Designing a nanobody against ribose-5-phosphate isomerase

The target, ribose-5-phosphate isomerase from Rhabditida (possibly one domain of it): MATRVTLEGAKRAAAFAAGERHVFSGCRLGVGSGSTAKYLVEFLEDRIKTGKLKDIVCVPTSFLTRKWLLDAGISVTNLEQNPELDVCIDGADEVDVNLNLIKGWWPL

The starting binder, a nanobody of 125 residues: DVQLVESGGGLVNPGGSLRLSCAASGRTFSKRNMGWFRQAPGKEREFVVAINFRGYTEDAVSLEGRFTISRDNAKNTVYLQINSLRPEDTAVYYCASVPGPGPTHLDEAETFDYWGQGTLVTVSS

Folding the sequences together gives this model.
């Protein structure tokens, strides 16, 4: 299976599942890059708008991810202000919990 | 293992208030999400309120904010404050627990791994 539509649908479903499983109100969330991050931001925007998630603060890995978060009205911070993340979602299958991450590797 | 014991149920008059307690045993209470559910005779168990380990709460919209959850991590206890009691609030009230940090939503009974035996609240009609 190699159609663009099918692959994107799978990425969106995986990102939503990761969000449902790991993101909670009050979460300090690392958001990775790429098309999976786009769908995670869509998930966050929907759940925040409907009141199902509250007080989410995100640390993006790239300027593009940062732009998506800001465009969605989601609070953005950096590792200097929030050195301990609760969850980092960098791809649909890559979720890290209780991370004192990688401060030297995070570009923003 | 977590054991949960509810208390504070009883017979109350309409319009009154009641505070239920749920004492939790076991390690890591401060890292657990807690919830209250209720089951009226002949009905399915329904969500009332929940509080995550960071203190953020969710409540059933249909209950119009009459139910407030709080937690005291020093006492390993979660509370349910019920105000403006109505006869339809008559039910067995259950305390429930699930490890943090996730999941996103605490409004489904299937999410929780430990349950108390329940405490009966009867509102006279």
């Amino acid at each position: 299976m190699a159609t663009r539509v099918t692959l994107e649908g799978a990425k969106r479903a995986a990102a939503f599942a990761a969000g449902e499983r790991h993101v909670f109100s009050g979460c300090r969330l690392g958001v990775g890059s790429g098309s999976t991050a786009k769908y995670l931001v869509e998930f966050l925007e929907d759940r925040i708008k409907t009141g199902k998630l509250k007080d989410i603060v995100c640390v993006p890995t790239s300027f593009l991810t940062r732009k998506w978060l800001l465009d969605a009205g989601i609070s953005v911070t950096n590792l200097e202000q929030n050195p301990e993340l609760d969850v980092c979602i960098d791809g649909a299958d890559e979720v890290d919990v209780n991370l004192n991450l990688i401060k030297g590797w995070w570009p923003l | 293992d977590v054991q949960l014991v509810e208390s504070g149920g009883g017979l109350v008059n309409p319009g009154g208030s009641l505070r239920l307690s749920c004492a939790a045993s076991g390690r890591t209470f401060s890292k657990r999400n807690m919830g209250w559910f209720r089951q009226a005779p002949g009905k399915e168990r329904e969500f009332v309120v929940a509080i995550n380990f960071r203190g953020y709460t969710e409540d059933a919209v249909s209950l119009e904010g009459r139910f407030t959850i709080s937690r005291d991590n020093a006492k390993n206890t979660v509370y349910l404050q019920i105000n403006s009691l109505r006869p339809e609030d008559t039910a067995v009230y259950y305390c429930a627990s699930v490890p943090g940090p996730g999941p996103t939503h605490l409004d489904e009974a299937e999410t929780f791994d430990y349950w108390g035996q329940g405490t009966l609240v009867t509102v006279s009609s």

The site centred on a target loop, V23 to G26, with the helical residues G19 to H22 before it and D55 and D86 nearby. Residues are numbered sequentially along each chain, without an antibody numbering scheme. All structures and outcomes here were computed, and none was tested by experiment.

In the binder's CDR2, N52 hydrogen-bonded to the backbone of target S25, and F53 rested on target F24. Binder R54 bonded to the backbone of target G26 and formed a salt bridge with D86, close to the like charge of R28. Binder Y56 lay against the target's S25, G26 and D55, hydrogen-bonding to the last. In CDR3, P101 touched the target's F24 and V97, while T104 bonded to the target backbone at G19, E20 and V23. This design was the first template, the best design so far on which each mutant was built.

With E58D and P101G, the complex was predicted to form more readily. Binder position 58 made no steady contact with either side chain. G101 gave up the proline's contact with target V97 and only grazed F24. The binder shifted, and its T104 settled against target F24 while losing its bonds to G19 and V23. Glycine's flexibility may have let CDR3 reseat, though the two changes were not tested apart. This mutant became the template.

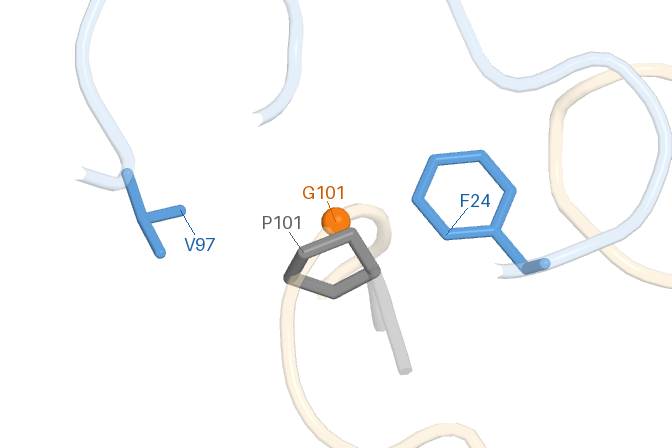
P101G near target F24 and V97, with the old side chain in gray, the new in orange and target residues in blue. Only one of the repeated predictions is pictured each time, with dashes for its possible hydrogen bonds; the text goes by what most predictions agree on, which may be fewer bonds.

Once R54E, Y56W, G101F and T104G were made, the binder was expected to grip far more loosely than the template, and it could not be placed reliably. Glutamate put a negative charge where arginine had paired with target D86, and glycine removed the threonine side chain from beside the target backbone. Either could have been costly, as could the added bulk at binder positions 56 and 101.

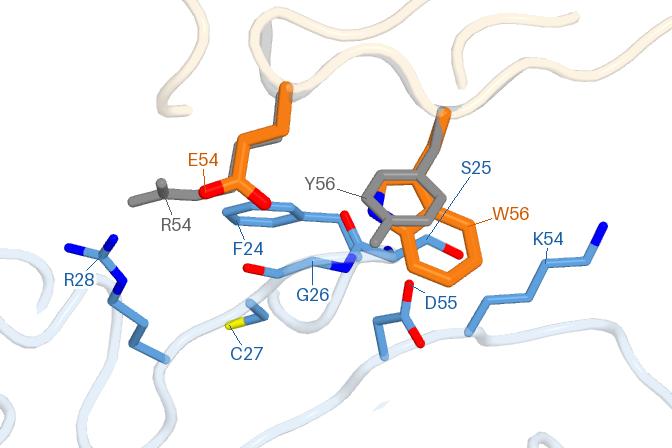
R54E and Y56W laid onto the template's pose, with target F24 to R28, K54 and D55.

For F53M, R54F, Y56S and G102S, predicted binding fell sharply, and no clear pose emerged. Phenylalanine could not supply the salt bridge to target D86. Serine kept a hydroxyl at binder position 56, but was probably too short to cover target S25 and G26 and still reach D55.

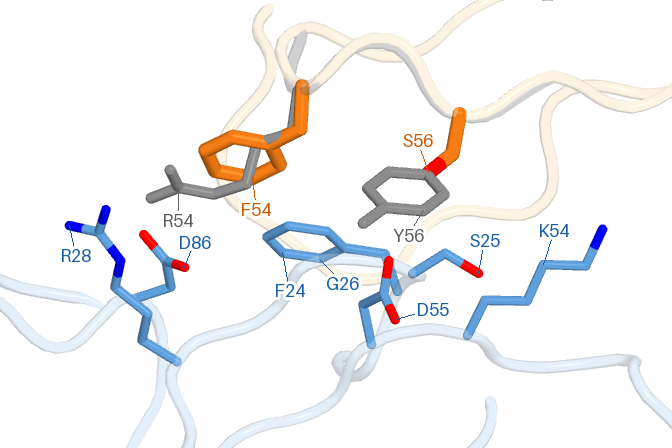
Y56S and R54F laid onto the template's pose, with target F24 to G26, D55 and D86.

The R32Y, F53I, F112Y mutant performed worse than the template in the prediction, and its placement was uncertain. Of the three original residues, only F53 had steadily touched the target, at F24. Isoleucine kept that position hydrophobic, so the contacts offered no clear explanation.

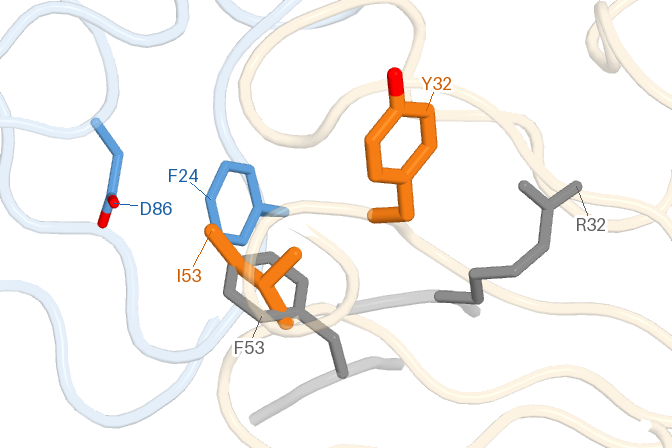
F53I and R32Y, with target F24 and D86.

Carrying N52S, F53Y, Y56N and E110K, the binder was modelled as binding much more loosely, with no dependable pose. Both binder residues that had met target S25 were shortened, which plausibly cost the backbone hydrogen bond from N52 and the broad ring contact from Y56.

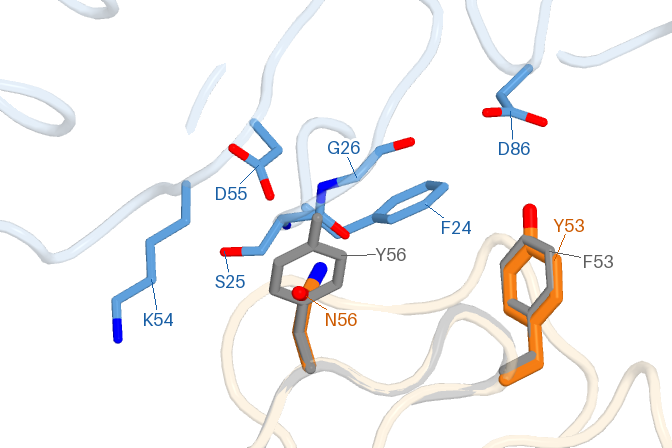
Y56N and F53Y laid onto the template's pose, with target F24 to G26, D55 and D86.

The N33S, F53I, V98I mutant was predicted to be far tighter and became the template. I53 rested on target F24 as phenylalanine had, while binder positions 33 and 98 stayed out of steady contact. The pose shifted, bringing binder P103 against target R21. Binder T104 left F24, regained its bond to the backbone of target G19, and now paired with E20 main chain to main chain. Since F53I had also appeared in a poorer mutant, its effect seemed to depend on its companions, which may have acted indirectly on the loops.

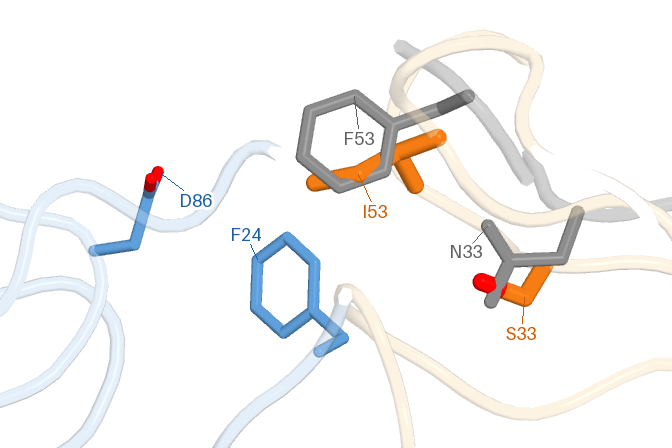
F53I and N33S, with target F24 and D86.

With I53M and G102D, the complex was expected to form much less readily, and no convincing pose was found. Binder G102 had skimmed target R21 through F24, where a charged side chain may have lacked room. Methionine also replaced a compact partner for target F24 with a more flexible one.

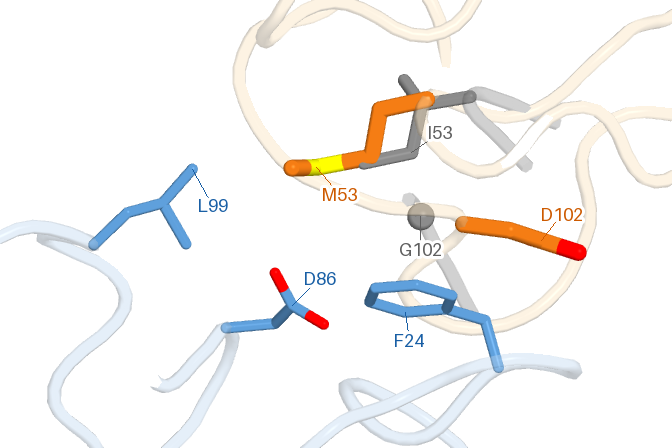
G102D and I53M, with target F24, D86 and L99.

After I53L, Y56F, G102P and T104E, the predicted grip was far looser and the pose unresolved. Phenylalanine lacked the hydroxyl with which binder Y56 could bond to target D55. Glutamate brought a negative charge to where T104 had nestled against the target's E20 and L53, and proline would have constrained the CDR3 backbone close by.

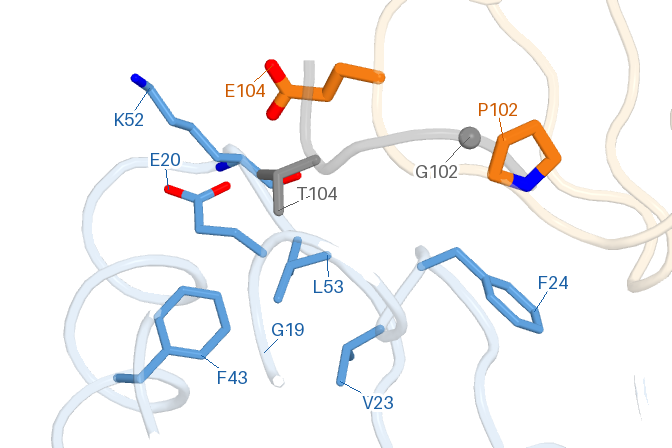
T104E and G102P, with target G19, E20, V23, F24 and L53.

For I53Y, G102R, H105G and L106P, computed binding dropped steeply. Binder Y53 still lay on target F24 and added a hydrogen bond to D86, but R102 only brushed the surface and G105 lost the histidine's contact with target K52. As the pose shifted, binder P103 left target R21, and T104 lost its bond to G19 and its main-chain pairing with E20. The new hydrogen bond apparently could not offset the displaced CDR3.

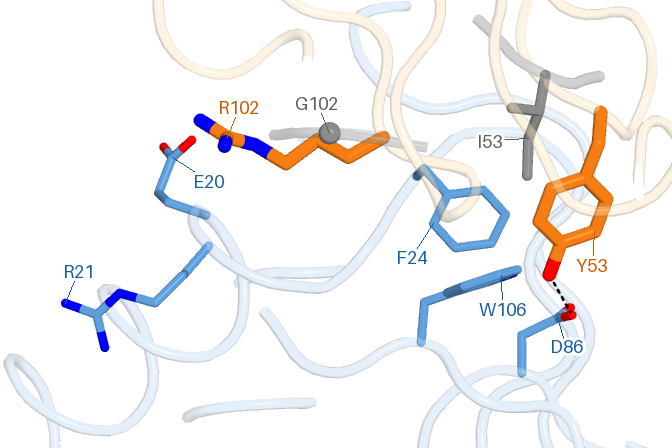
G102R and I53Y, with target E20, R21, F24 and D86.

The N52T, R54T, G102F mutant fared far worse than the template in modelling and had no trustworthy pose. Threonine could not replace the charge facing target D86, and might not have reached the S25 backbone as asparagine had. A phenyl ring at binder position 102 may also have crowded the target.

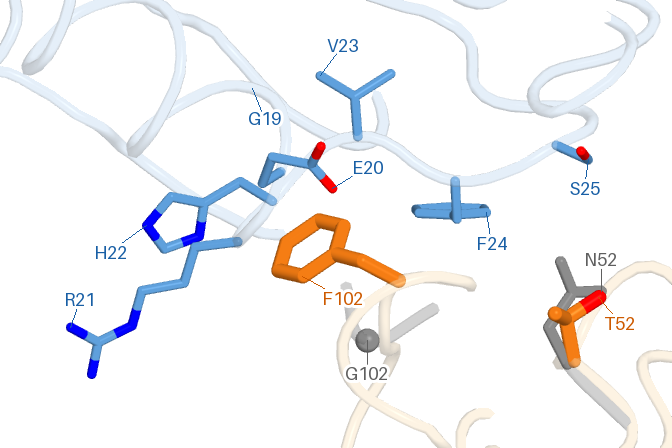
G102F and N52T laid onto the template's pose, with target G19 to S25.

With R54G and Y56A, the binder was predicted to bind much more loosely and could not be positioned with confidence. These changes stripped away the side chains that had engaged the target's D86 and D55 and lain against G26. As nothing else changed, at least one of the pair appeared important.

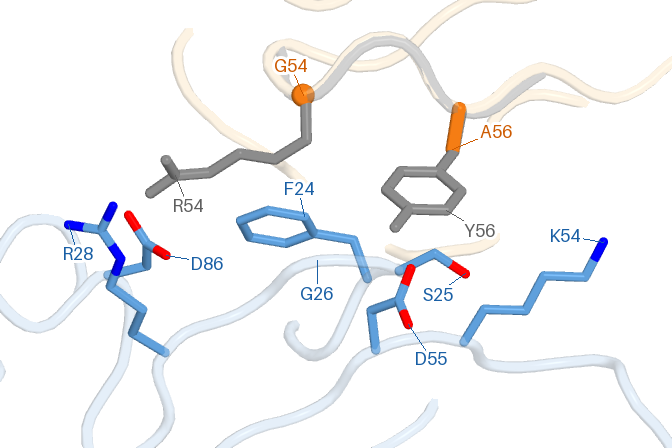
Y56A and R54G laid onto the template's pose, with target G26, R28, D55 and D86.

The I53S, P103N mutant was computed to be looser than the template. Binder N103 kept the contact with target R21, but the small, polar S53 scarcely reached F24, which binder N52 now touched. Binder T104 gained a hydrogen bond to target E20 while losing those to G19 and V23. Poorer cover of F24 or a less rigid CDR3 could have accounted for the decline.

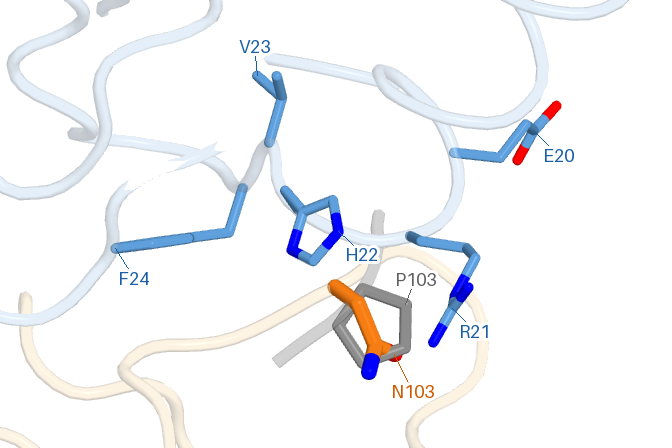
P103N, with target E20 to F24.

Given I53F, Y56G, G100A and H105G, the complex was predicted to form far less readily, with no settled pose. Phenylalanine had sat on target F24 in earlier templates, so suspicion fell more on the glycines, which removed the side chains touching target D55 and K52.

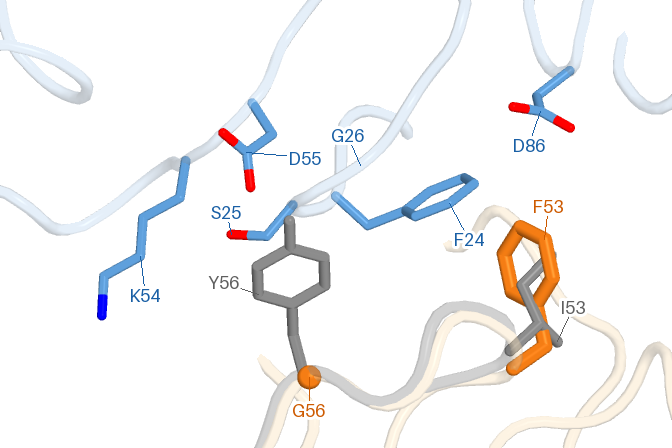
Y56G and I53F laid onto the template's pose, with target F24 to G26, K54 and D55.

Once I53L, Y56R, G101K and T104S were introduced, the modelled grip was much weaker and the placement unreliable. Arginine might have paired with target D55, but it lacked tyrosine's ring and brought a positive charge near the target's K54. Serine kept the hydroxyl of binder T104 but lost the methyl group that probably helped it fit against target E20 and L53.

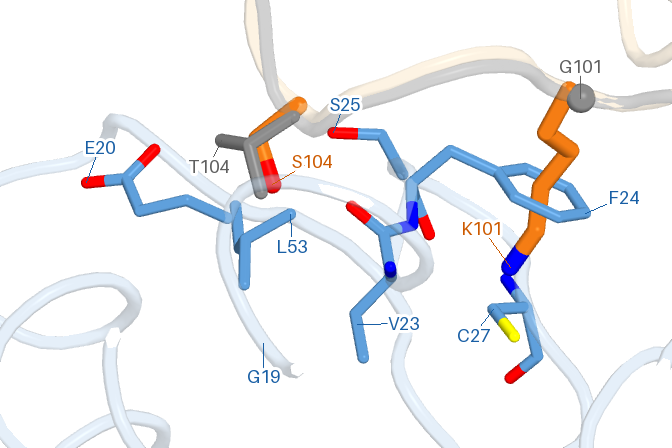
T104S and G101K laid onto the template's pose, with target G19, E20, V23, F24 and L53.

For I53F, Y56G, G102R and H105G, expected binding fell heavily, again without a clear pose. This mutant shared three changes with the one carrying G100A, so that alanine was not needed for such a decline. Loss of the binder's Y56 ring remained a likely cause, confounded here by a long side chain at position 102.

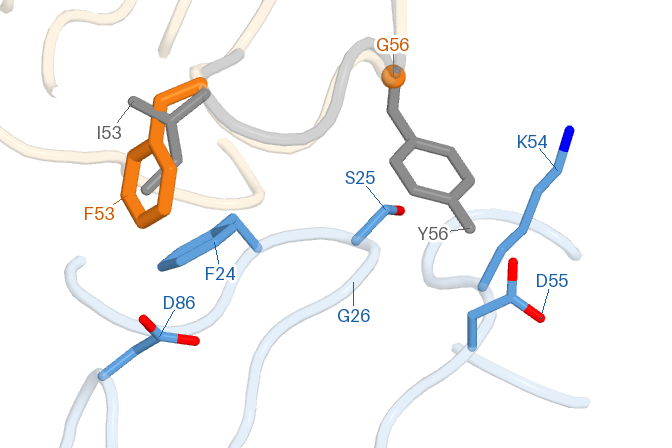
I53F and Y56G laid onto the template's pose, with target F24 to G26, K54 and D55.

The R32Y, R54K, H105R, T111Y mutant outperformed the template in the prediction and replaced it. Binder K54 kept the salt bridge to target D86 and the contact with G26, and also lay against F24, although target R28 remained close. Binder Y111 grazed target R21, Y32 made no steady contact, and R105 gave up the contact with target K52, which thus seemed dispensable. Lysine's extra packing may have helped, but no mutant isolated it.

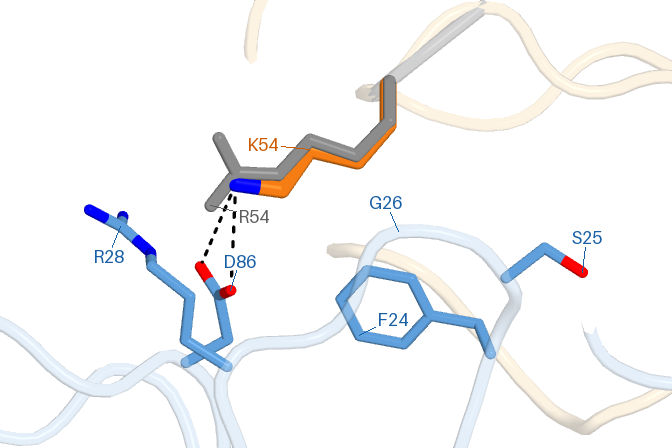
R54K, with target F24 to G26, R28 and D86.

With I53Y, K54R, I98V and G102R, the binder was predicted to bind far more loosely, and its pose was in doubt. Arginine at binder position 54 and valine at 98 had both served in earlier templates. I53Y and G102R, which had already appeared together in a poor mutant, were the likelier causes, perhaps through crowding around target F24.

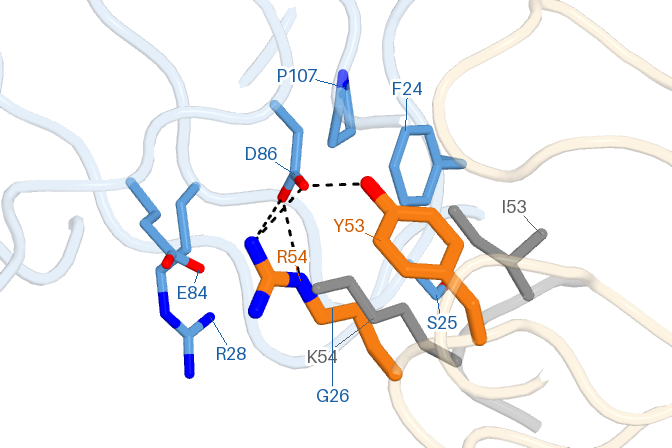
K54R and I53Y, with target F24 to G26, R28 and D86.

The N52F, K54H mutant was expected to be much looser and had no credible pose. Phenylalanine's side chain could not hydrogen-bond to the backbone of target S25. Histidine, shorter than lysine and mostly uncharged at neutral pH, was probably a poor partner for target D86.

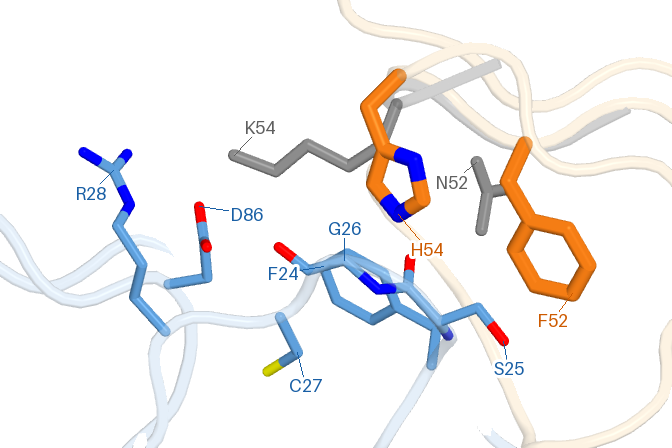
K54H and N52F laid onto the template's pose, with target F24 to R28 and D86.

The best design overall carried R32Y, N33S, F53I, R54K, E58D, V98I, P101G, H105R and T111Y. Its predicted binding was far better than the starting binder's, although its modelled interface was only moderately certain.

Its sequence: DVQLVESGGGLVNPGGSLRLSCAASGRTFSKYSMGWFRQAPGKEREFVVAINIKGYTDDAVSLEGRFTISRDNAKNTVYLQINSLRPEDTAVYYCASIPGGGPTRLDEAEYFDYWGQGTLVTVSS

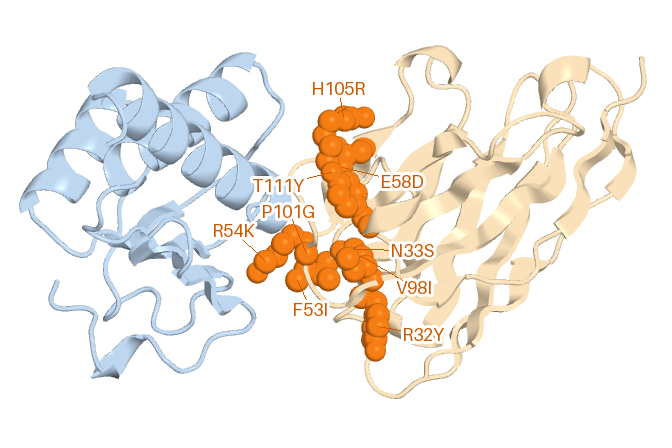
The final complex, with the target in pale blue, the binder in pale orange and side chains that differ from the start as orange spheres.

The predictions favored a binder that held the target loop from both CDR2 and CDR3. In CDR2, this meant asparagine at 52 for the backbone of target S25, a hydrophobic residue at 53 for F24 (isoleucine in the best design), lysine or arginine at 54 for D86, and tyrosine at 56 to cover S25 and G26 and bond to D55. In CDR3, it meant glycines at 101 and 102, proline at 103 against target R21, and threonine at 104 to bond with the target backbone at G19, E20 and V23.

The predictions disfavored mutants that lost the positive charge at binder position 54, replaced N52, Y56 or T104, put a polar residue at 53, or gave position 102 a side chain. Because every mutant carried several changes, these preferences remained inferences about combinations. Each predicted gain kept the main contacts and paired a modest change at the interface with others outside it.